The binder, an antibody Fv, covers a mostly helical face of a DUF982 domain-containing protein from Phyllobacteriaceae. Its heavy chain sits over the end of one helix and the loop that follows, reaching a nearby strand, while its light chain meets an arginine-rich helix alongside. Nothing here was measured: both structures and binding effects come from a prediction model.

Target: MTATNVQFPEPVVLRTGDRVLEIRDAMQAAQTLAEAWPATRGKWYHAANRACRSAVRGETSPQLARNMFVQAVDESRLGA

Starting design: VH: EVQLVESGGGLVQPGGSLRLSCAASGFTLSRYDIHWVRQAPGKGLEWVGWILLINGDTDYADSVKGRFTISADTSKNTAYLQMNSLRAEDTAVYYCARQGFGLPYWGQGTLVTVSS VL: DIQMTQSPSSLSASVGDRVTITCRASQDIDDELAWYQQKPGKAPKLLIYSADTLQSGVPSRFSGSGSGTDFTLTISSLQPEDFATYYCQQDYTARLTFGQGTKVEIK

Co-folded model of the target and the binder:
């Protein structure tokens, strides 16, 4: 059985300009990190990238991935 | 379907200026990291610069910093590469590409030739 | 900036051969590396992302491996349409960099 439950326990809310995005699972988080991330890509960006991709592969928990993603959001000032 | 189409290439003298366009369709350009990548004839790929319009982030390769500027017009869903103080070594095919996991979407490229 | 060094710069091979191309990063880039194929007059085509993940529509004879600083692209059985130039590229930072390319030619 491949890992199929990558949903975050709670969504993470991002604010970018006028827009609000709800990030609900580790795959969506990984896509956001890959497709549309600001220039500030420090230690938390990379930790989140690893944790979210690992959660998608079923190798780590969605809760850990969410915790790392929240830190990356804070690092890049994308939080509300 | 995601498409990118570059235009505006041509022949220009050293010291001149040229503006390239990257027209996007199938997605909202301002929501994604957009890169410019160039390739001199017979040579490899060289990253030129990058923009994320939502927050205004840009960065440029050292070889073009101060001379090239990336911008976008959201009403036209189009990114631009403004090239100033052009040099012979800027001769290349210029691609725009949309970031994903890697760079899955590329335009066909537009040729810029800088020659006397 | 992160320098990407490919080896070899070119190689000659026959249809059916196993081909291996290497890429070395000047610093640890985790698995944030992509491989591209480019044919003359065409834009690059993404083959592999995240070091080992095959892009949709890419034949399974292509595979990637590695993490940290050393990465490998393998073509298990070379086909006529695989004669092209291959590039590695890091996206560990927003300032992307490419390897210099490896030209795969018909022997």
């Amino acid at each position: 059985m491949t890992a199929t439950n990558v949903q975050f326990p709670e969504p993470v809310v991002l604010r970018t300009g006028d827009r609000v995005l709800e990030i609900r699972d580790a795959m969506q988080a990984a896509q956001t990190l890959a497709e549309a991330w600001p220039a500030t890509r420090g230690k938390w960006y990379h930790a989140a990238n690893r944790a979210c991709r690992s959660a998608v592969r079923g190798e780590t928990s969605p809760q850990l991935a969410r915790n790392m993603f929240v830190q990356a959001v804070d690092e890049s000032r994308l939080g509300a | 379907e995601v498409q990118l189409v570059e235009s505006g290439g041509g022949l220009v003298q050293p010291g001149g200026s040229l503006r390239l366009s990257c027209a996007a369709s199938g997605f909202t350009l301002s929501r994604y990291d957009i890169h410019w990548v160039r390739q001199a004839p017979g040579k490899g790929l060289e990253w030129v610069g990058w923009i994320l319009l939502i927050n205004g982030d840009t960065d440029y390769a050292d070889s073009v910093k101060g001379r090239f500027t990336i911008s976008a017009d959201t009403s036209k869903n189009t990114a631009y590469l403004q090239m100033n103080s052009l040099r012979a070594e800027d001769t290349a095919v210029y691609y725009c590409a949309r970031q994903g996991f890697g760079l899955p979407y590329w335009g066909q490229g537009t040729l810029v030739t800088v020659s006397s | 900036d992160i320098q990407m060094t490919q080896s070899p710069s070119s190689l000659s091979a026959s249809v059916g051969d196993r081909v291996t191309i290497t890429c070395r990063a000047s610093q640890d880039i985790d698995d944030e590396l992509a491989w591209y194929q480019q044919k003359p007059g065409k834009a690059p085509k993404l083959l592999i992302y995240s070091a080992d993940t095959l892009q949709s529509g890419v034949p399974s004879r292509f595979s990637g491996s590695g993490s940290g600083t050393d990465f490998t692209l393998t073509i298990s059985s070379l086909q006529p349409e695989d004669f092209a130039t291959y590039y590695c590229q890091q996206d560990y930072t927003a300032r992307l960099t490419f390897g210099q390319g490896t030209k795969v030619e018909i022997k």

Numbering is sequential along each chain, not by an antibody scheme. Binder residues are marked heavy or light, and unmarked residues are the target's. Each variant is compared with the template, the best design so far.

## Heavy 99 and 101

For heavy Gln99→Tyr/Phe101→Trp, the predicted effect on binding is strongly unfavorable. In the template's CDR-H3, heavy Phe101 rests against Ala30, Gln31 and Ala34, while heavy Gln99 grazes Ala34 and Glu35. The variant has no reliable pose. Larger rings may crowd this helix, but either swap could be responsible.

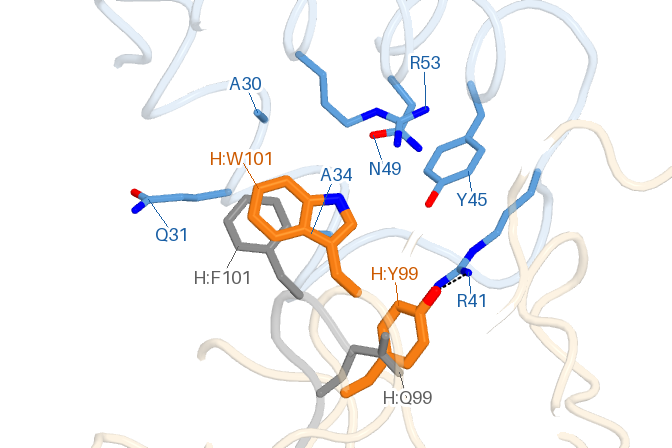
Heavy Gln99→Tyr/Phe101→Trp near target Ala30, Gln31 and Ala34, with old side chains gray, new ones orange and target residues blue. The close-ups each come from a single predicted structure, whose polar contacts are dashed; the text counts only contacts that most of the models share.

## A ring at heavy 100

All told, the heavy Gly100→Phe variant is predicted to bind far more weakly. The glycine only brushes Ala34 and Glu35, and with phenylalanine the model cannot place the binder confidently. There may be no room for a side chain, or CDR-H3 may need glycine's backbone freedom.

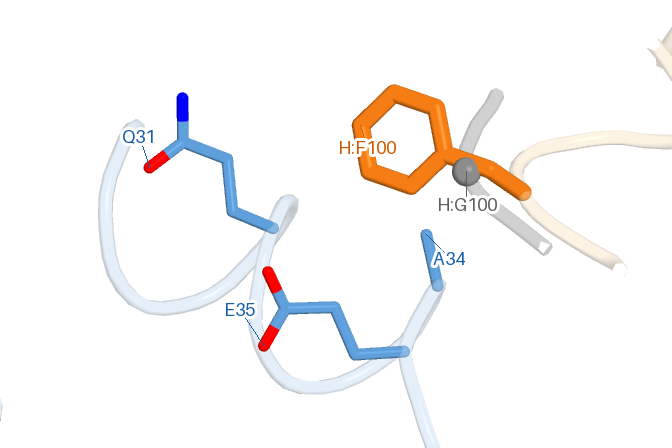
Heavy Gly100→Phe beside target Gln31, Ala34 and Glu35.

## Heavy 33 and light 30

The heavy Asp33→Leu/light Asp30→Glu variant shows poorer predicted binding. In CDR-H1, heavy Asp33 pairs with Arg41, hydrogen-bonds to the Trp37 backbone and lies against Glu35 and Ala36. Leucine keeps only the main-chain hydrogen bond to Glu35, whereas light Glu30 preserves the salt bridge to Arg50. Other contacts shift too, but the missing heavy-chain carboxylate is the likelier cause.

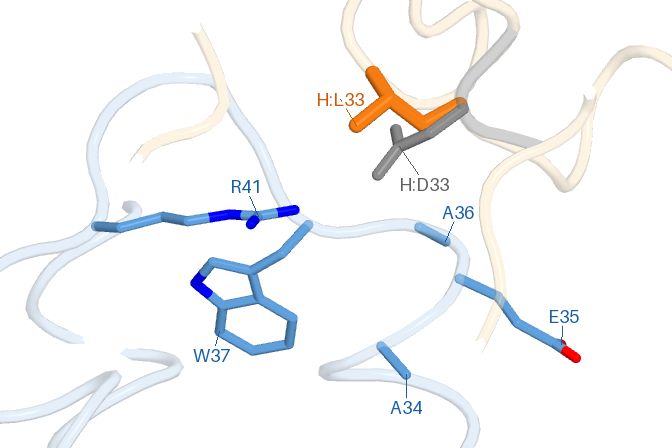
Heavy Asp33→Leu among target Glu35, Ala36, Trp37 and Arg41.

## An acid at heavy 100

Here's the takeaway for heavy Gly100→Glu: predicted binding deteriorates sharply. The glancing contact with Ala34 and Glu35 gives way to an uncertain pose. Repulsion from Glu35 could contribute, but neutral phenylalanine fares badly too, so losing glycine's small size or flexibility explains both better.

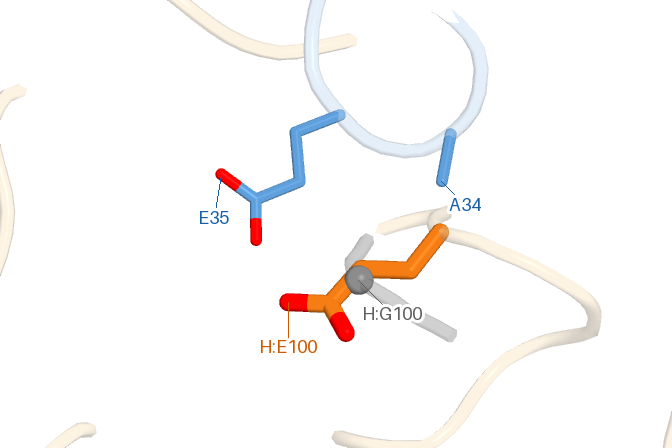
Heavy Gly100→Glu next to target Ala34 and Glu35.

## Heavy 31, 32 and 55

As a variant of the template, heavy Arg31→Gly/Tyr32→Trp/Asn55→Arg is a weaker binder in the model. Originally heavy Arg31 lies against Arg19 despite their like charges, heavy Tyr32 leans on Glu35, and heavy Asn55 skims Pro38. Removing the charge clash might look helpful, but no dependable pose emerges, and the swaps cannot be judged separately.

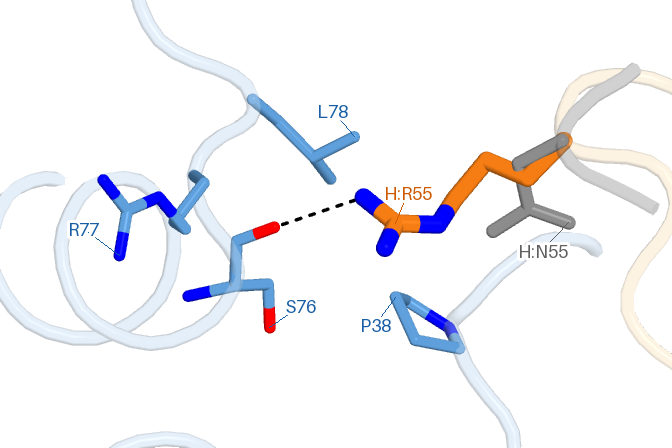
Heavy Asn55→Arg near target Pro38, Arg77 and Leu78.

## Heavy 32 and 98, light 92

Heavy Tyr32→Asn/Arg98→Lys/light Tyr92→Arg brings a large loss of predicted affinity. It removes the rings that cover Glu35 and, from CDR-L3, His46; heavy Arg98 has only a marginal contact with Glu35. The new pose is unresolved, so lost aromatic packing and an extra positive charge near the arginine-rich helix are only possible explanations.

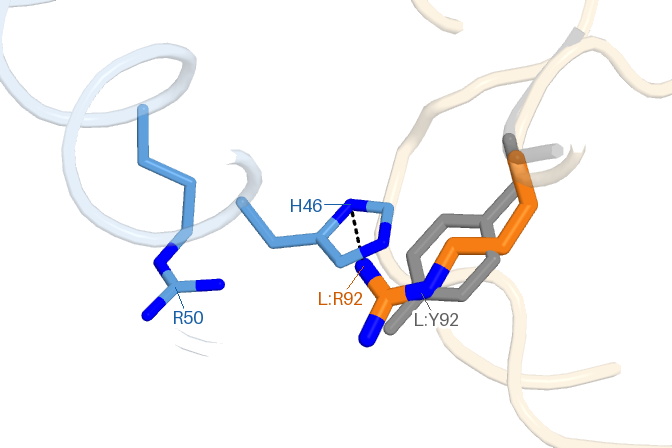
Light Tyr92→Arg near target His46 and Arg50.

## Heavy 99 alone

The computed verdict on heavy Gln99→Leu is strongly unfavorable. Glutamine makes little contact with Ala34 and Glu35, yet leucine leaves the complex without a convincing pose. A branched, greasy side chain may suit this polar helix end poorly. With the earlier tyrosine, this suggests a preference for something slender and polar.

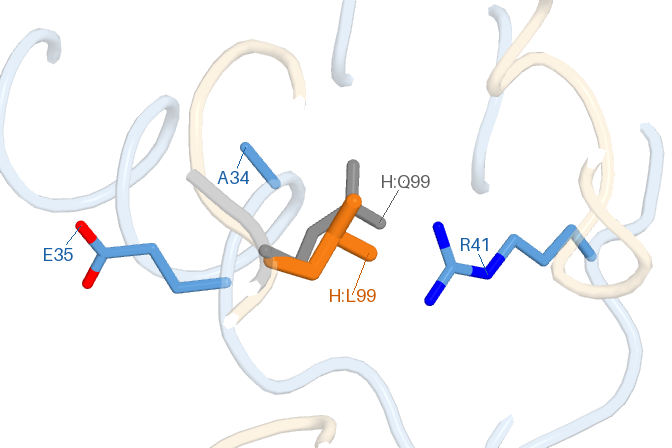
Heavy Gln99→Leu near target Ala34, Glu35 and Arg41.

## Heavy 33 alone

Overall, heavy Asp33→Glu is expected to bind more strongly. Glutamate retains the Arg41 salt bridge and the hydrogen bonds to the Glu35 and Trp37 backbone. Its extra methylene may let the carboxylate sit more comfortably, though the contacts don't explain the gain: packing on Ala36 disappears, as does light Glu32's hydrogen bond to Asn49. This becomes the template.

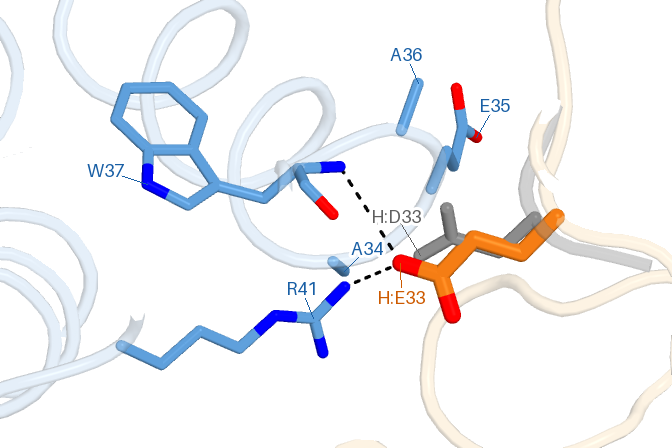
Heavy Asp33→Glu with target Glu35, Trp37 and Arg41.

## Heavy 55 and light 91

The heavy Asn55→Gln/light Asp91→Lys variant shows better modelled binding. In CDR-H2, the longer heavy Gln55 settles against Pro38, which asparagine only skimmed. Light Lys91 just reaches Ala34 and Tyr45, where aspartate had no consistent partner, while light Glu32 loses its hydrogen bond to His46. Fuller packing may help, but neither swap is isolated. Both carry forward.

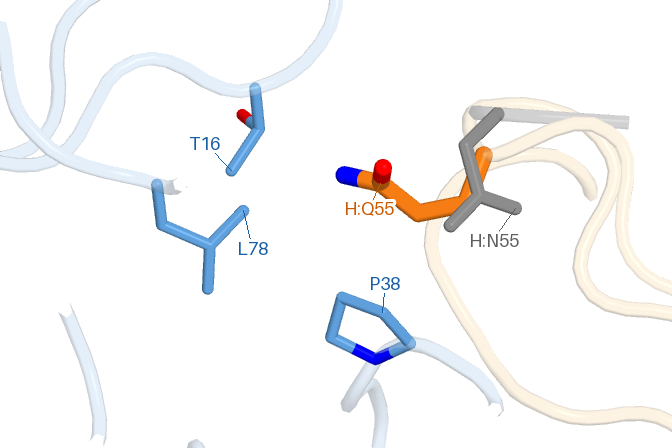
Heavy Asn55→Gln near target Thr16, Pro38 and Leu78.

## Heavy 32 alone

With heavy Tyr32→Phe, predicted binding holds about steady. Either ring lies against Glu35, so the hydroxyl seems dispensable. Light Asp52 and light Thr53 lose their links to Arg57 without evident cost. The template keeps tyrosine.

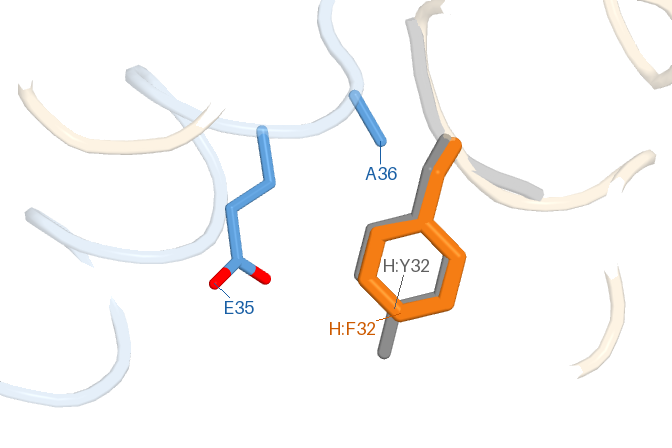
Heavy Tyr32→Phe beside target Glu35 and Ala36.

## Heavy 54 and 99, light 32

Against the template, heavy Ile54→Asn/Gln99→Lys/light Glu32→Thr is a stronger predicted binder. Heavy Lys99 hydrogen-bonds to the Ala34 backbone, which glutamine merely grazed. Carbonyls at a helix's C-terminal end welcome a positive donor, which may outweigh having Arg41 close by.

Meanwhile, heavy Asn54 keeps isoleucine's contact with Gly17 but not Thr16, and light Thr32 gives up glutamate's salt bridge to Arg53. Heavy Glu33 now packs against Ala36, and light Thr53 lets go of Arg57. The lysine is an attractive explanation, but the gain belongs to the set, which becomes the template.

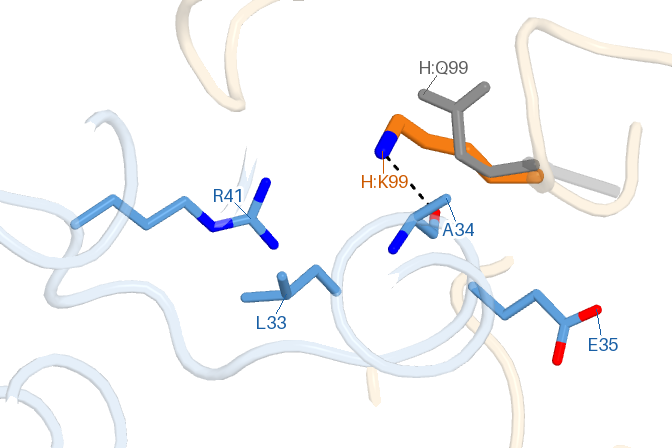
Heavy Gln99→Lys near target Ala34, Glu35 and Arg41.

## Heavy 98 and light 92

Heavy Arg98→Lys/light Tyr92→Phe leaves predicted affinity roughly level. Heavy Lys98 stays at the fringe of Glu35, light Phe92 still covers His46, and light Ala94 picks up contact with Arg41. This hints that the earlier variant containing heavy Lys98 suffered from its other swaps, although that template differed. Neither swap is kept.

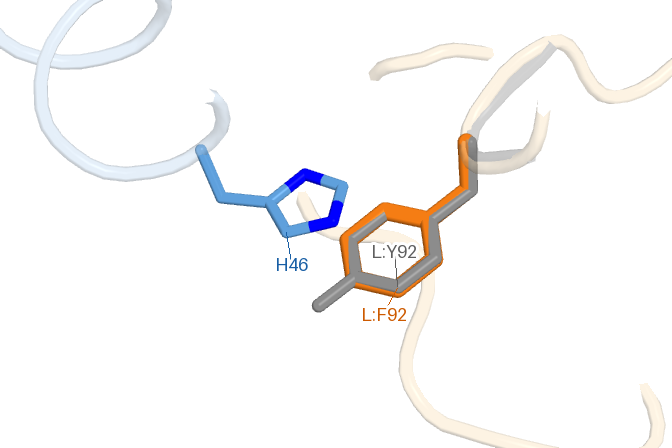
Light Tyr92→Phe against target His46.

## Heavy 31 and light 31

For heavy Arg31→Lys/light Asp31→Ala, the computed call is strongly unfavorable. In the template, heavy Arg31 lies along Arg19, and light Asp31 in CDR-L1 forms a salt bridge with Arg53. Alanine cannot make that bridge, and lysine lacks the flat guanidinium that lets arginines stack. With no trustworthy pose, either loss could matter.

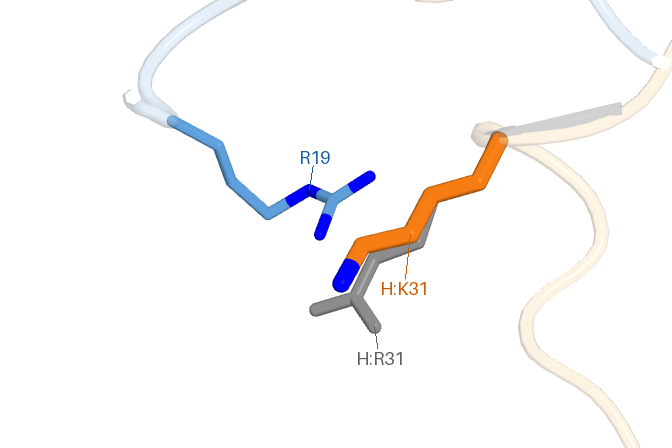
Heavy Arg31→Lys beside target Arg19, with the variant laid onto the template's pose.

## Heavy 57

On balance, heavy Asp57→Ala binds more weakly in the model. Aspartate sits against Ala39 and hydrogen-bonds to its backbone, whereas alanine hardly reaches it. New contacts from heavy Asn54 to the Gly17 backbone and from light Ala94 to Arg41 do not compensate, suggesting that the aspartate helps hold the target loop.

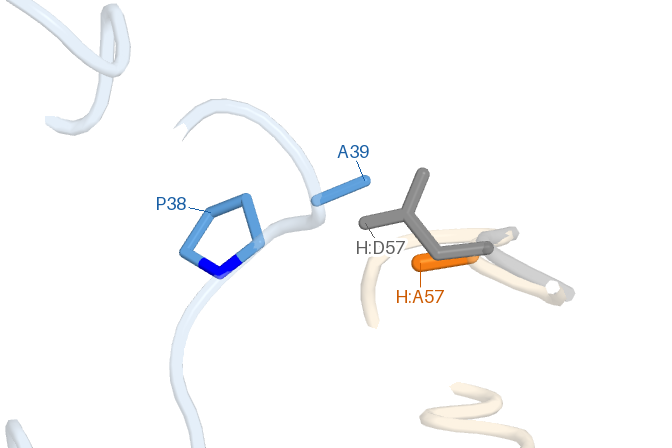
Heavy Asp57→Ala next to target Pro38 and Ala39.

## Heavy 31, 33 and 52

The heavy Arg31→Lys/Glu33→Gln/Leu52→Met variant shows much poorer predicted binding. Heavy Lys31 still meets Arg19. Heavy Gln33 keeps the hydrogen bonds to the target backbone but loses the Arg41 salt bridge and the packing on Glu35 and Ala36. Heavy Met52 touches Ala36 but, unlike leucine, misses Trp37. Light Ala94 gains contacts, while heavy Asp57 and light Asp30 lose packing. The neutralized charge is a plausible cause, echoing heavy Leu33, though neither swap was tried alone.

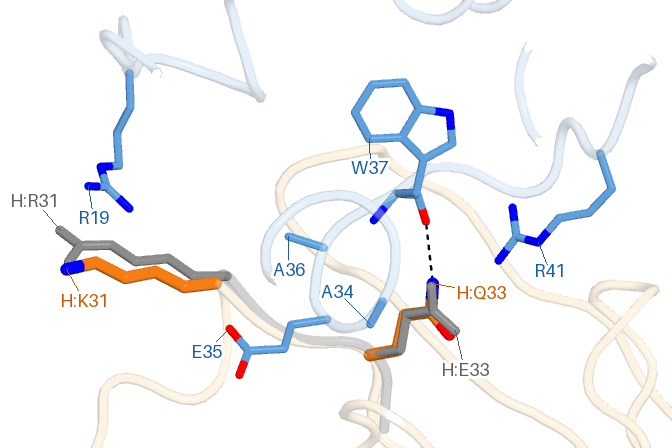
Heavy Arg31→Lys/Glu33→Gln with target Arg19, Glu35, Trp37 and Arg41.

## What the predictions favor

The best design carries heavy Asp33→Glu/Ile54→Asn/Asn55→Gln/Gln99→Lys and light Glu32→Thr/Asp91→Lys. It is predicted to bind far better than the start, with a confidently modelled interface.

Final design: VH: EVQLVESGGGLVQPGGSLRLSCAASGFTLSRYEIHWVRQAPGKGLEWVGWILLNQGDTDYADSVKGRFTISADTSKNTAYLQMNSLRAEDTAVYYCARKGFGLPYWGQGTLVTVSS VL: DIQMTQSPSSLSASVGDRVTITCRASQDIDDTLAWYQQKPGKAPKLLIYSADTLQSGVPSRFSGSGSGTDFTLTISSLQPEDFATYYCQQKYTARLTFGQGTKVEIK

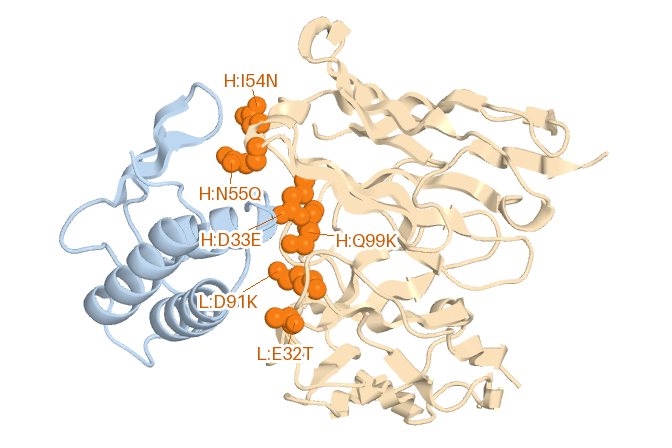
The whole final complex, with the target pale blue, the binder pale orange and side chains that differ from the start as orange spheres.

The predictions favor a firm hold on the stretch from Ala34 to Arg41. That means an acid at heavy 33, preferably glutamate, for Arg41 and the Trp37 backbone, and aspartate at heavy 57 for the Ala39 backbone. Heavy Trp50, Leu52 and Phe101 supply hydrophobic packing. Heavy Lys99 at the helix end and heavy Gln55 on Pro38 fit well, though each arrived with other swaps. Tyrosine or phenylalanine serves at heavy 32 and light 92.

Along the arginine-rich helix, the favored design offers acids at light 30, 31 and 52 to Arg50, Arg53 and Arg57, supported by hydrogen bonds from light Ser50 and light Thr53. The acid at light 32 appears expendable.

The model argues against replacing heavy Gly100, putting bulky hydrophobic residues at heavy 99, trimming heavy Asp57 or neutralizing heavy 33. Heavy Arg31 is also safest left alone despite facing Arg19: every variant changing it loses predicted affinity, although none changes it in isolation.